A phenylalanine marked the middle of this site on the target, an acyl-CoA thioester hydrolase from Rhodobacterales. Its ring lay against the helix of a 72-residue minibinder, while the target strand running on from it paired with a strand of the binder.

Target sequence: MIGNTTDADTTPPGPWQASARVVPPSWTDFNGHMNEARYLQAFSQATDELMAFLGCDADYIAAGQSFFTAETHLRHLDEVMAGATIRIAILVLAGEGRRMHLFSQMFEGDRPVATAEQMLIHMDLAARRATPPGSTVARALARLTAAHAALPRPAGIGRHVGQPRDP

Starting binder: RRRRPYSYKIIAWNDDDDDDDDDDLKVFDPSFSFDDDDDDLDELVRFALDVRDRFRARGFDKVQVSRVVFER

Predicted starting complex, target first:
Amino acid sequence: MIGNTTDADTTPPGPWQASARVVPPSWTDFNGHMNEARYLQAFSQATDELMAFLGCDADYIAAGQSFFTAETHLRHLDEVMAGATIRIAILVLAGEGRRMHLFSQMFEGDRPVATAEQMLIHMDLAARRATPPGSTVARALARLTAAHAALPRPAGIGRHVGQPRDP
Amino acid sequence: RRRRPYSYKIIAWNDDDDDDDDDDLKVFDPSFSFDDDDDDLDELVRFALDVRDRFRARGFDKVQVSRVVFER
Repeated sequence: MIGNTTDADTTPPGPWQASARVVPPSWTDFNGHMNEARYLQAFSQATDELMAFLGCDADYIAAGQSFFTAETHLRHLDEVMAGATIRIAILVLAGEGRRMHLFSQMFEGDRPVATAEQMLIHMDLAARRATPPGSTVARALARLTAAHAALPRPAGIGRHVGQPRDP
Repeated sequence: RRRRPYSYKIIAWNDDDDDDDDDDLKVFDPSFSFDDDDDDLDELVRFALDVRDRFRARGFDKVQVSRVVFER
């Protein structure tokens, strides 16, 4: 299988790959260009796939544990037309404690068309508090973060997503 | 001066296999804000859950509540 694993020894050497998707006509404006909000939706869906891979699946959420996206910085690089196949590659920049910091790139073929930098916070839904993820998810996230630490840093990473401001 | 409210976008949609529901994607740019000068993650979680719960009550399966910057 071409794809991702939870085992660090079998983790592919590149960023984590979400499923490819064909852009439907309903996602486009009257010129056939993918709507701005659909870029955000696609990145969010790719992040949902990563979270499921890490163990944040339907059962995990039903048990009252989840990540939510606190910040997103989306850069528009190029237009995407209906019928295009897009794919999203996710780089885990950090994944410790209660936070997960992602940098994702959207491609049509080899052409980069958008990036999203996201900060996610893990929460306990019943307690309504930020919490560390459960141990299985935390270990999977730590392994993926460690594997990604050796990868080149793409251009466009802004270090200010989720950073506190000095009063 | 030393504090600025967060401006949040709410992106809501129904996440299913049927493409006929693509018109369910809505982007809301509400006028309310949240003070973000504190690093109180618990307050941010409570805010996000309150907004999510309101939009889920309106029939949206997926609700993203976040500070969003779009840049060209």

All structures and rankings here were computed from predicted complexes, and none was measured in the laboratory.

At the outset, the binder's fourth strand formed backbone hydrogen bonds with the target from Ala70 to His76. The binder's helix covered that phenylalanine, Phe68, along with the target's Ile121, Met123 and Leu125, and its first strand rested on the target helix bearing Leu40 and Gln41. Every replacement below was made in the binder, and each variant was built on and compared with the current lead, initially the starting design.

Val69 to Thr ranked about the same as the starting design and was not kept. Both side chains allowed backbone pairing with the target's Thr72 and Leu74. Valine packed against the target's His73, whereas threonine hydrogen-bonded to it, apparently an even trade between two β-branched residues well suited to a strand.

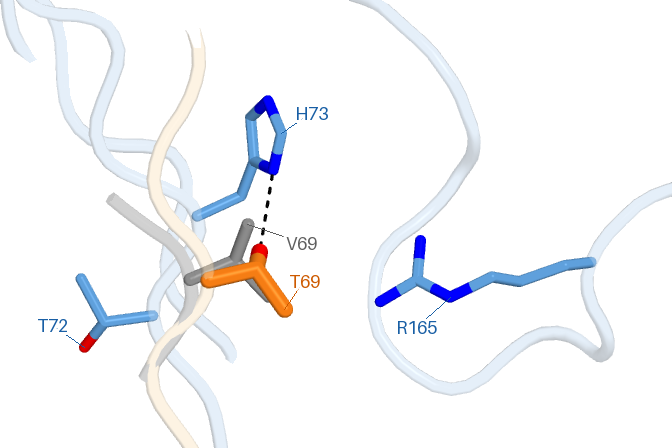
Val69 to Thr beside the target's Thr72 and His73, with the old side chain in gray, the new one in orange and target residues in blue. Each close-up shows one of several predicted models, with close polar atoms joined by dashes; a bond that most other predictions lack is treated as absent in the text.

Tyr8 to Phe, Phe34 to Leu and Asp61 to Ser together left the ranking essentially unchanged, and were set aside. Tyr8 had only grazed the target's Ala70, and none of the new side chains made a lasting contact.

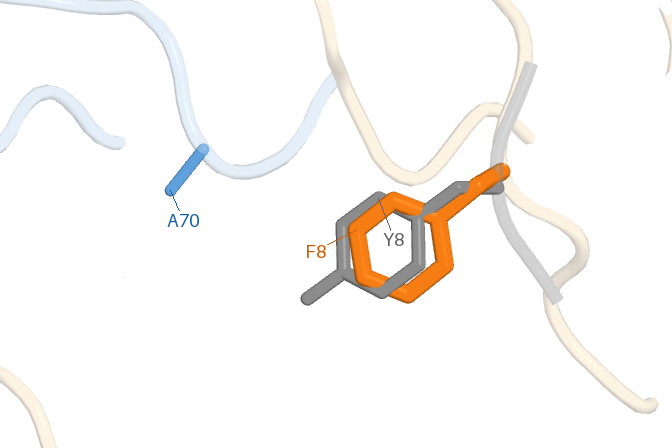
Tyr8 to Phe, shown with the target's Ala70.

Asp38 to Pro with Ala48 to Met ranked far better and became the current lead. In the binder's helix, alanine had reached only the target's Phe68, while the longer, flexible methionine also reached Ala70 and Met123, plausibly filling a hydrophobic gap. The binder's Arg52 settled on Phe68 too, and its Asp53 gained a salt bridge to the target's Arg128. Loop position 38 made no steady contact either way, though proline might have stiffened the approach to the helix. Neither replacement was tested alone.

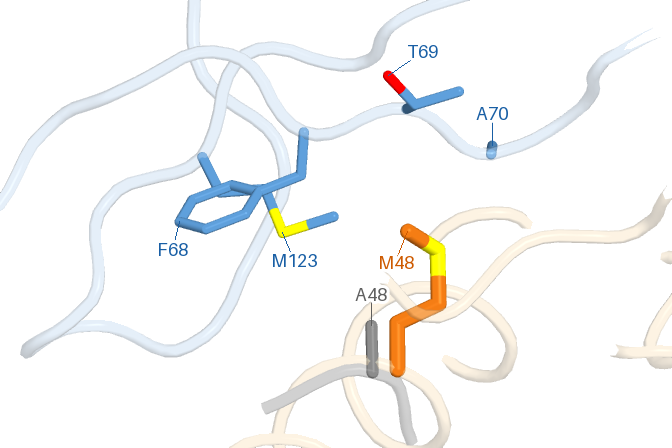
Ala48 to Met among the target's Phe68, Thr69, Ala70 and Met123.

A variant carrying Tyr6 to Phe, Val45 to Ala and Phe70 to Ile ranked level with the current lead, which stayed. Position 6 was barely involved. Alanine at 45 still met the target's Met123, Arg129 and Ala130, and isoleucine at 70 held the target's Glu36 and Leu74 while giving up His76. Smaller side chains seemed adequate at both places.

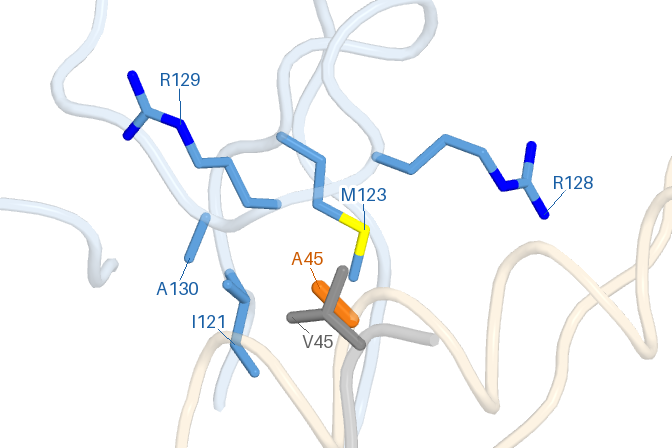
Val45 to Ala near the target's Met123, Arg129 and Ala130.

Val27 to Gly, Gln64 to Leu and Arg67 to Phe ranked far worse and were dropped. The binder could not be placed reliably, so there were no new contacts to read. The replacements removed Gln64's hydrogen bond to the target's Ser44 and Arg67's salt bridge to the target's Glu71, and glycine may have weakened the binder's second strand. Any of these could have contributed.

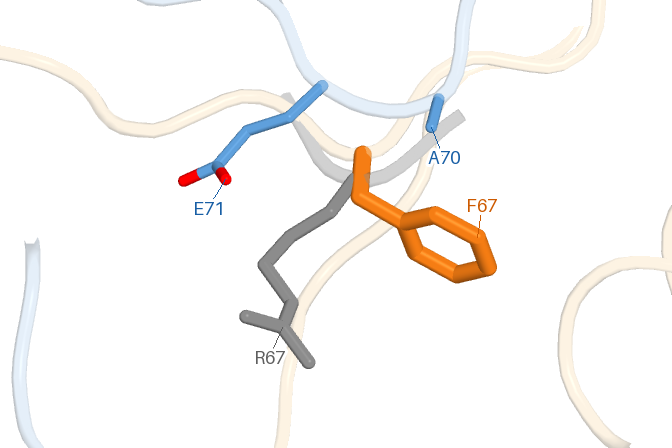
Arg67 to Phe, shown with the target's Ala70 and Glu71.

On its own, Val45 to Ala made no real difference to the ranking and was not adopted. Alanine kept the target's Met123 and Arg129 but lost Ala130, while the binder's Leu41 picked up the target's Arg98 and Arg99. Valine's extra bulk appeared dispensable.

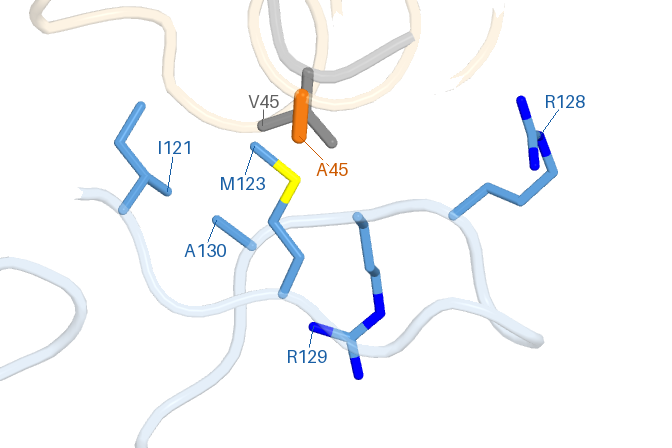
Val45 to Ala with the target's Ile121, Met123, Arg128, Arg129 and Ala130.

Asp22 to Tyr with Leu41 to His ranked worse, leaving the current lead in place. Loop position 22 lost only a faint contact with the target's Ser26. Leu41 had packed on the target's Ile121 and Ala130; histidine kept Ile121 but met Arg98 and Arg99 in place of Ala130. The binder's Met48 and Arg52 also lost packing. A polar ring may have suited this partly hydrophobic spot poorly, although it was not tested separately.

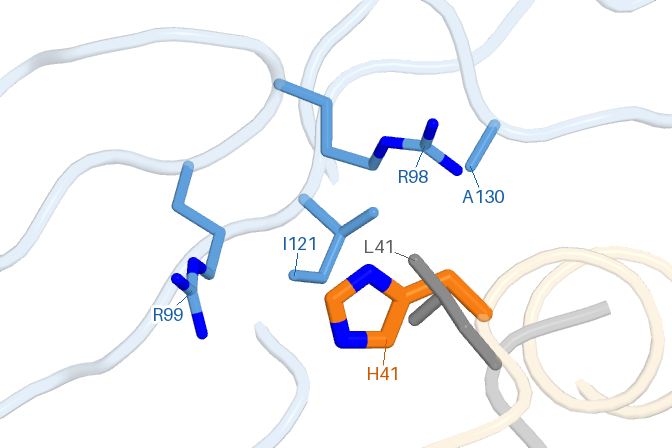
Leu41 to His among the target's Arg98, Arg99, Ile121 and Ala130.

Arg46 to Asp, Gln64 to Phe and Phe70 to Ile ranked better, and all were carried forward. Arg46 had brushed the target's Arg128, a like charge, whereas aspartate formed a salt bridge with it, accompanied by a backbone hydrogen bond. Phe64 gave up glutamine's hydrogen bond to the target's Ser44 and packed on Leu40 as well as Thr69. Ile70 again held the target's Glu36 and Leu74. Since Ile70 had appeared in a neutral variant, charge pairing and aromatic packing were the likelier explanations, but their shares were unresolved.

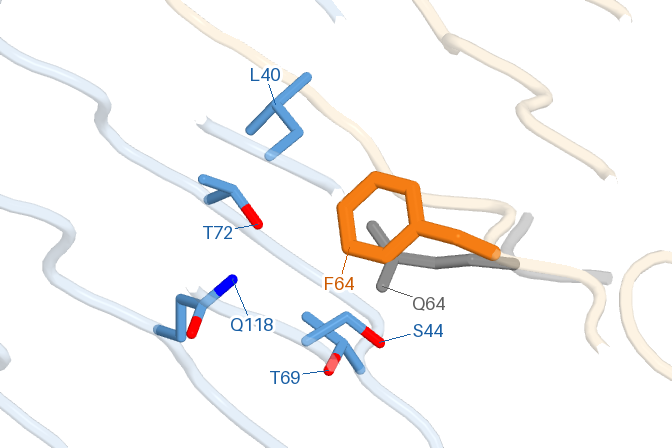
Gln64 to Phe near the target's Leu40, Ser44 and Thr69.

The single replacement Leu49 to Glu ranked worse and was discarded. Leucine had packed on the target's Met123, Leu125 and Arg128. Glutamate lost Leu125 and formed no salt bridge with the arginine, and the neighbouring binder residue Met48 slipped off Met123. Despite the positive charge nearby, this position seemed to call for a hydrophobic side chain.

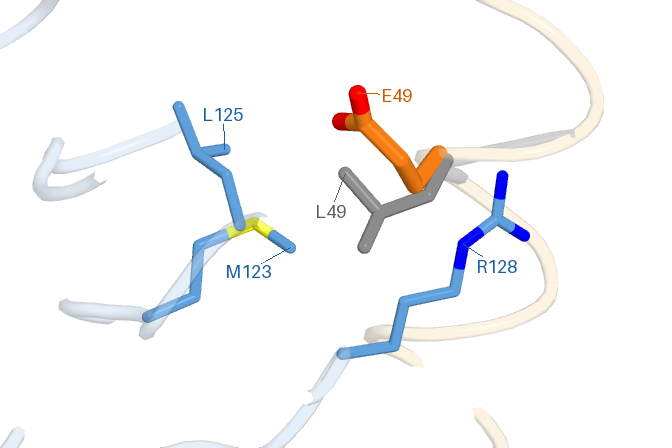
Leu49 to Glu beside the target's Met123, Leu125 and Arg128.

The ranking was far worse for Val45 to Ile, Phe64 to Trp and Glu71 to Asn, so none was retained. Asparagine preserved the backbone pairing and a hydrogen bond to the target's His73, but lost the salt bridge to its Arg75. Ile45 touched the target's Phe68 and Ala130 while leaving Met123 and Arg128, and Trp64 spread onto its Ser44 and Thr72. Lost charge pairing, crowding by the larger residues, or both may have been responsible.

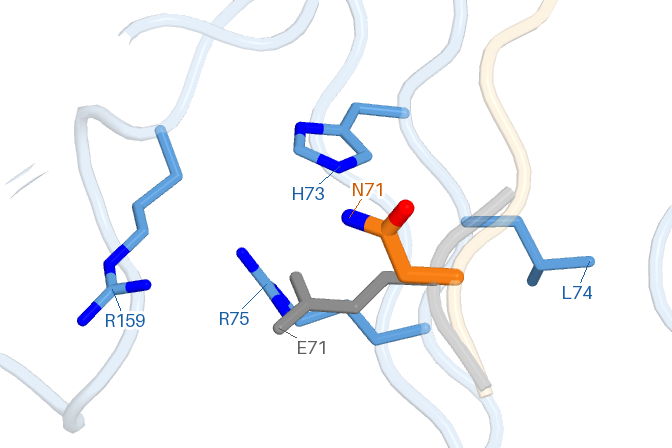
Glu71 to Asn opposite the target's His73, Leu74 and Arg75.

Tyr8 to Phe, this time alone, ranked better and gave the new current lead. Removing the hydroxyl left the ring just touching the target's Ala70, and the binder's Leu41 gained packing on the target's Arg98 and Arg99. These small shifts did not clearly explain the result. The same replacement had shown no benefit earlier, with other replacements on the starting design, so its value may have depended on context.

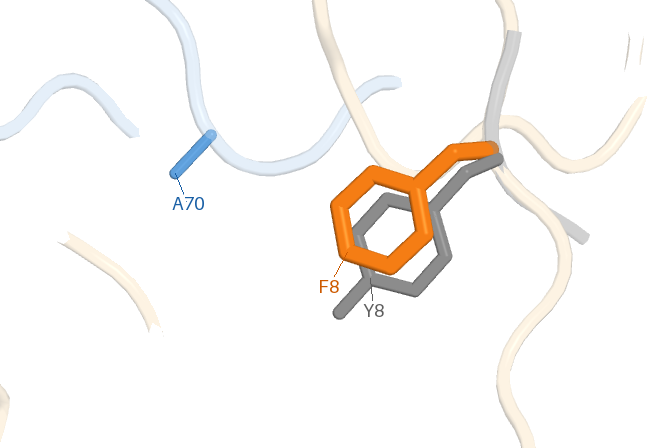
Tyr8 to Phe next to the target's Ala70.

Lys9 to Leu, Asp15 to Glu and Asp61 to Asn ranked worse and were rejected. Lysine's long side chain had packed on the target's Leu40, which leucine scarcely reached. Glu15 hydrogen-bonded to the target's Gln45 but also approached the like charge of its Asp48. Position 61 stayed out of contact, and the binder's Leu41 lost the target's Arg98 and Arg99.

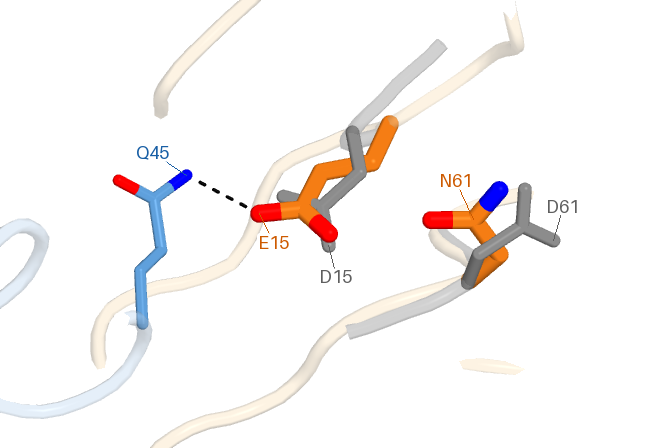
Asp15 to Glu and Asp61 to Asn, shown with the target's Gln45.

With Asp15 to Glu, Asp23 to Gly and Asp24 to Asn, the ranking held about steady, as did the current lead. Glu15 again bonded to the target's Gln45, now without closely approaching Asp48, and the other loop positions had no steady partners. Glutamate could evidently be tolerated here, which made Lys9 to Leu a plausible, though unproven, cause of the preceding decline.

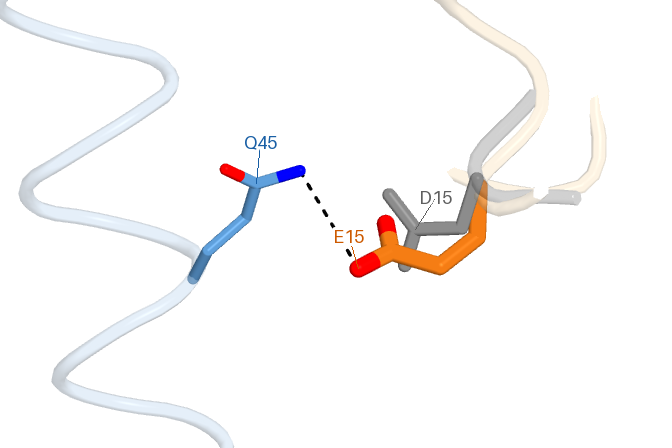
Asp15 to Glu beside the target's Gln45.

Ser66 to Gln ranked far worse and was not kept. The binder's serine had hydrogen-bonded to the target backbone at Ala70, Glu71 and Thr72. Glutamine still bonded to Thr72 and packed on Thr69 and Ala70, but the backbone network disappeared, and the binder's Lys9 and Ile11 lost contacts with the target helix. The longer side chain was probably unable to fit where a short hydroxyl had fastened the strands together.

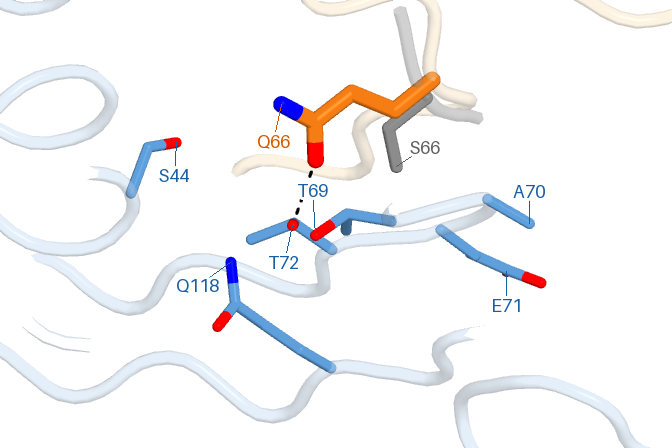
Ser66 to Gln against the target's Thr69, Ala70, Glu71 and Thr72.

Arg4 to Phe, Ile11 to Leu and Asp15 to Asn ranked worse, and the current lead stood. Position 4 remained away from the target, and position 15 still only skimmed its Gln45. Leu11 added the target's Gln41 to Ala37 and Leu40, while the binder's Phe64 lost Leu40. Leucine may have disturbed this shared packing, but the contacts did not identify a cause.

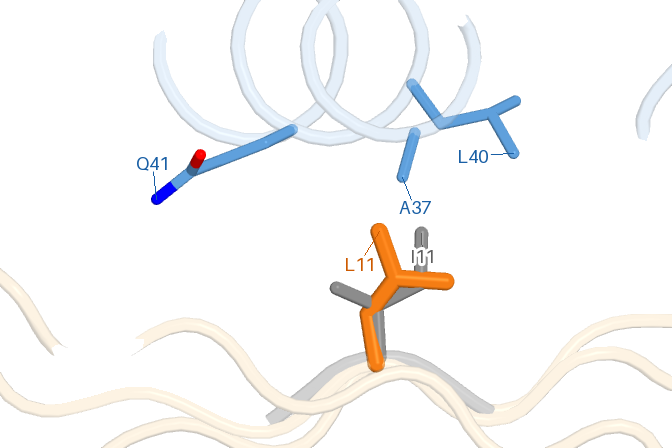
Ile11 to Leu on the target's Ala37, Leu40 and Gln41.

Reversing a single charge, Arg67 to Glu, ranked far worse and was abandoned. Backbone pairing with the target's Ala70 and Thr72 survived, but packing and a salt bridge with its Glu71 gave way to neighbouring negative charges. This pointed to the importance of the arginine's side chain, consistent with the earlier variant containing Phe67.

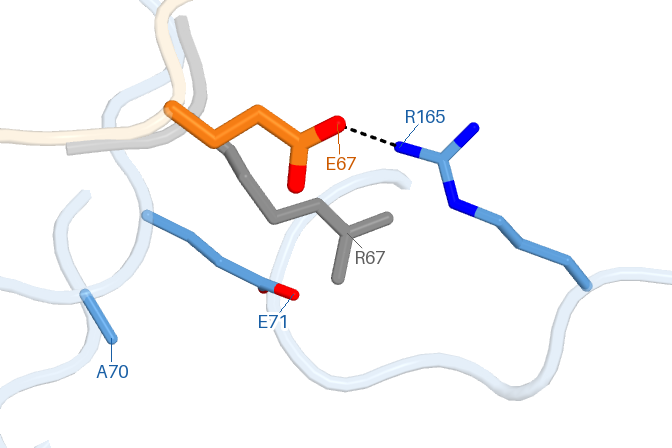
Arg67 to Glu near the target's Ala70 and Glu71.

Val65 to Pro with Val69 to Thr also ranked far worse and was left behind. Thr69 kept its backbone pairing but lost packing on the target's His73. Position 65 touched the target only lightly either way, yet the adjacent binder Ser66 lost its bond to the target's Ala70 backbone. Proline lacks an amide hydrogen and tends to distort strands, making it the likelier cause, since Thr69 alone had been neutral in the starting design.

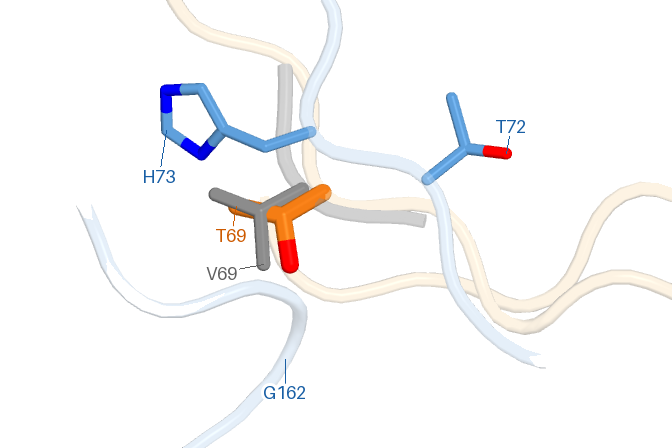
Val69 to Thr, shown with the target's Thr72 and His73.

The best design overall came from Tyr8 to Phe alone, added to the retained Asp38 to Pro, Arg46 to Asp, Ala48 to Met, Gln64 to Phe and Phe70 to Ile. It ranked far better than the start, with a confidently predicted interface.

Final binder: RRRRPYSFKIIAWNDDDDDDDDDDLKVFDPSFSFDDDPDDLDELVDFMLDVRDRFRARGFDKVFVSRVVIER

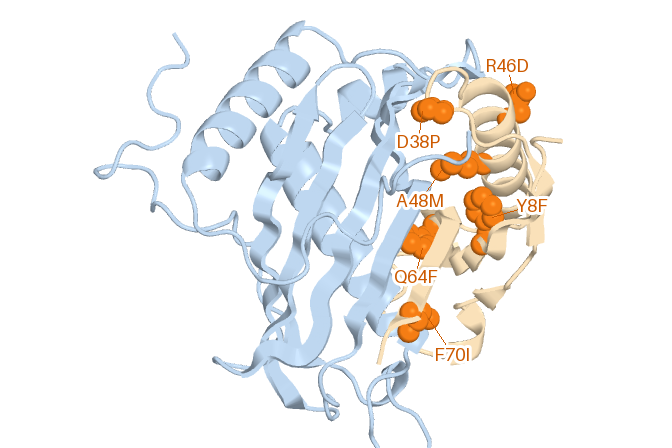
The final complex, with the target in pale blue, the binder in pale orange and side chains that differ from the start as orange spheres.

The predictions favored, above all, a regular binder strand paired with the target from Ala70 to His76. That strand did best with a small hydroxyl at 66, a positive side chain at 67 facing the target's Glu71, and an acid at 71 facing its Arg75, though the acid was never changed alone. On the binder's helix, they favored hydrophobic Leu41, Met48 and Leu49 over the target's Phe68, Ile121, Met123 and Leu125, a small residue at 45, and aspartates at 46, 50 and 53 around the target's Arg128. The binder's Lys9, Ile11 and Phe64 covered the target's Leu40, and phenylalanine was preferred at 8 in the final setting. The clearest things to avoid were a longer side chain at 66 and an acid at 49 or 67. Variants with several replacements also cautioned against proline at 65, histidine at 41 and added bulk at 45 and 64 together.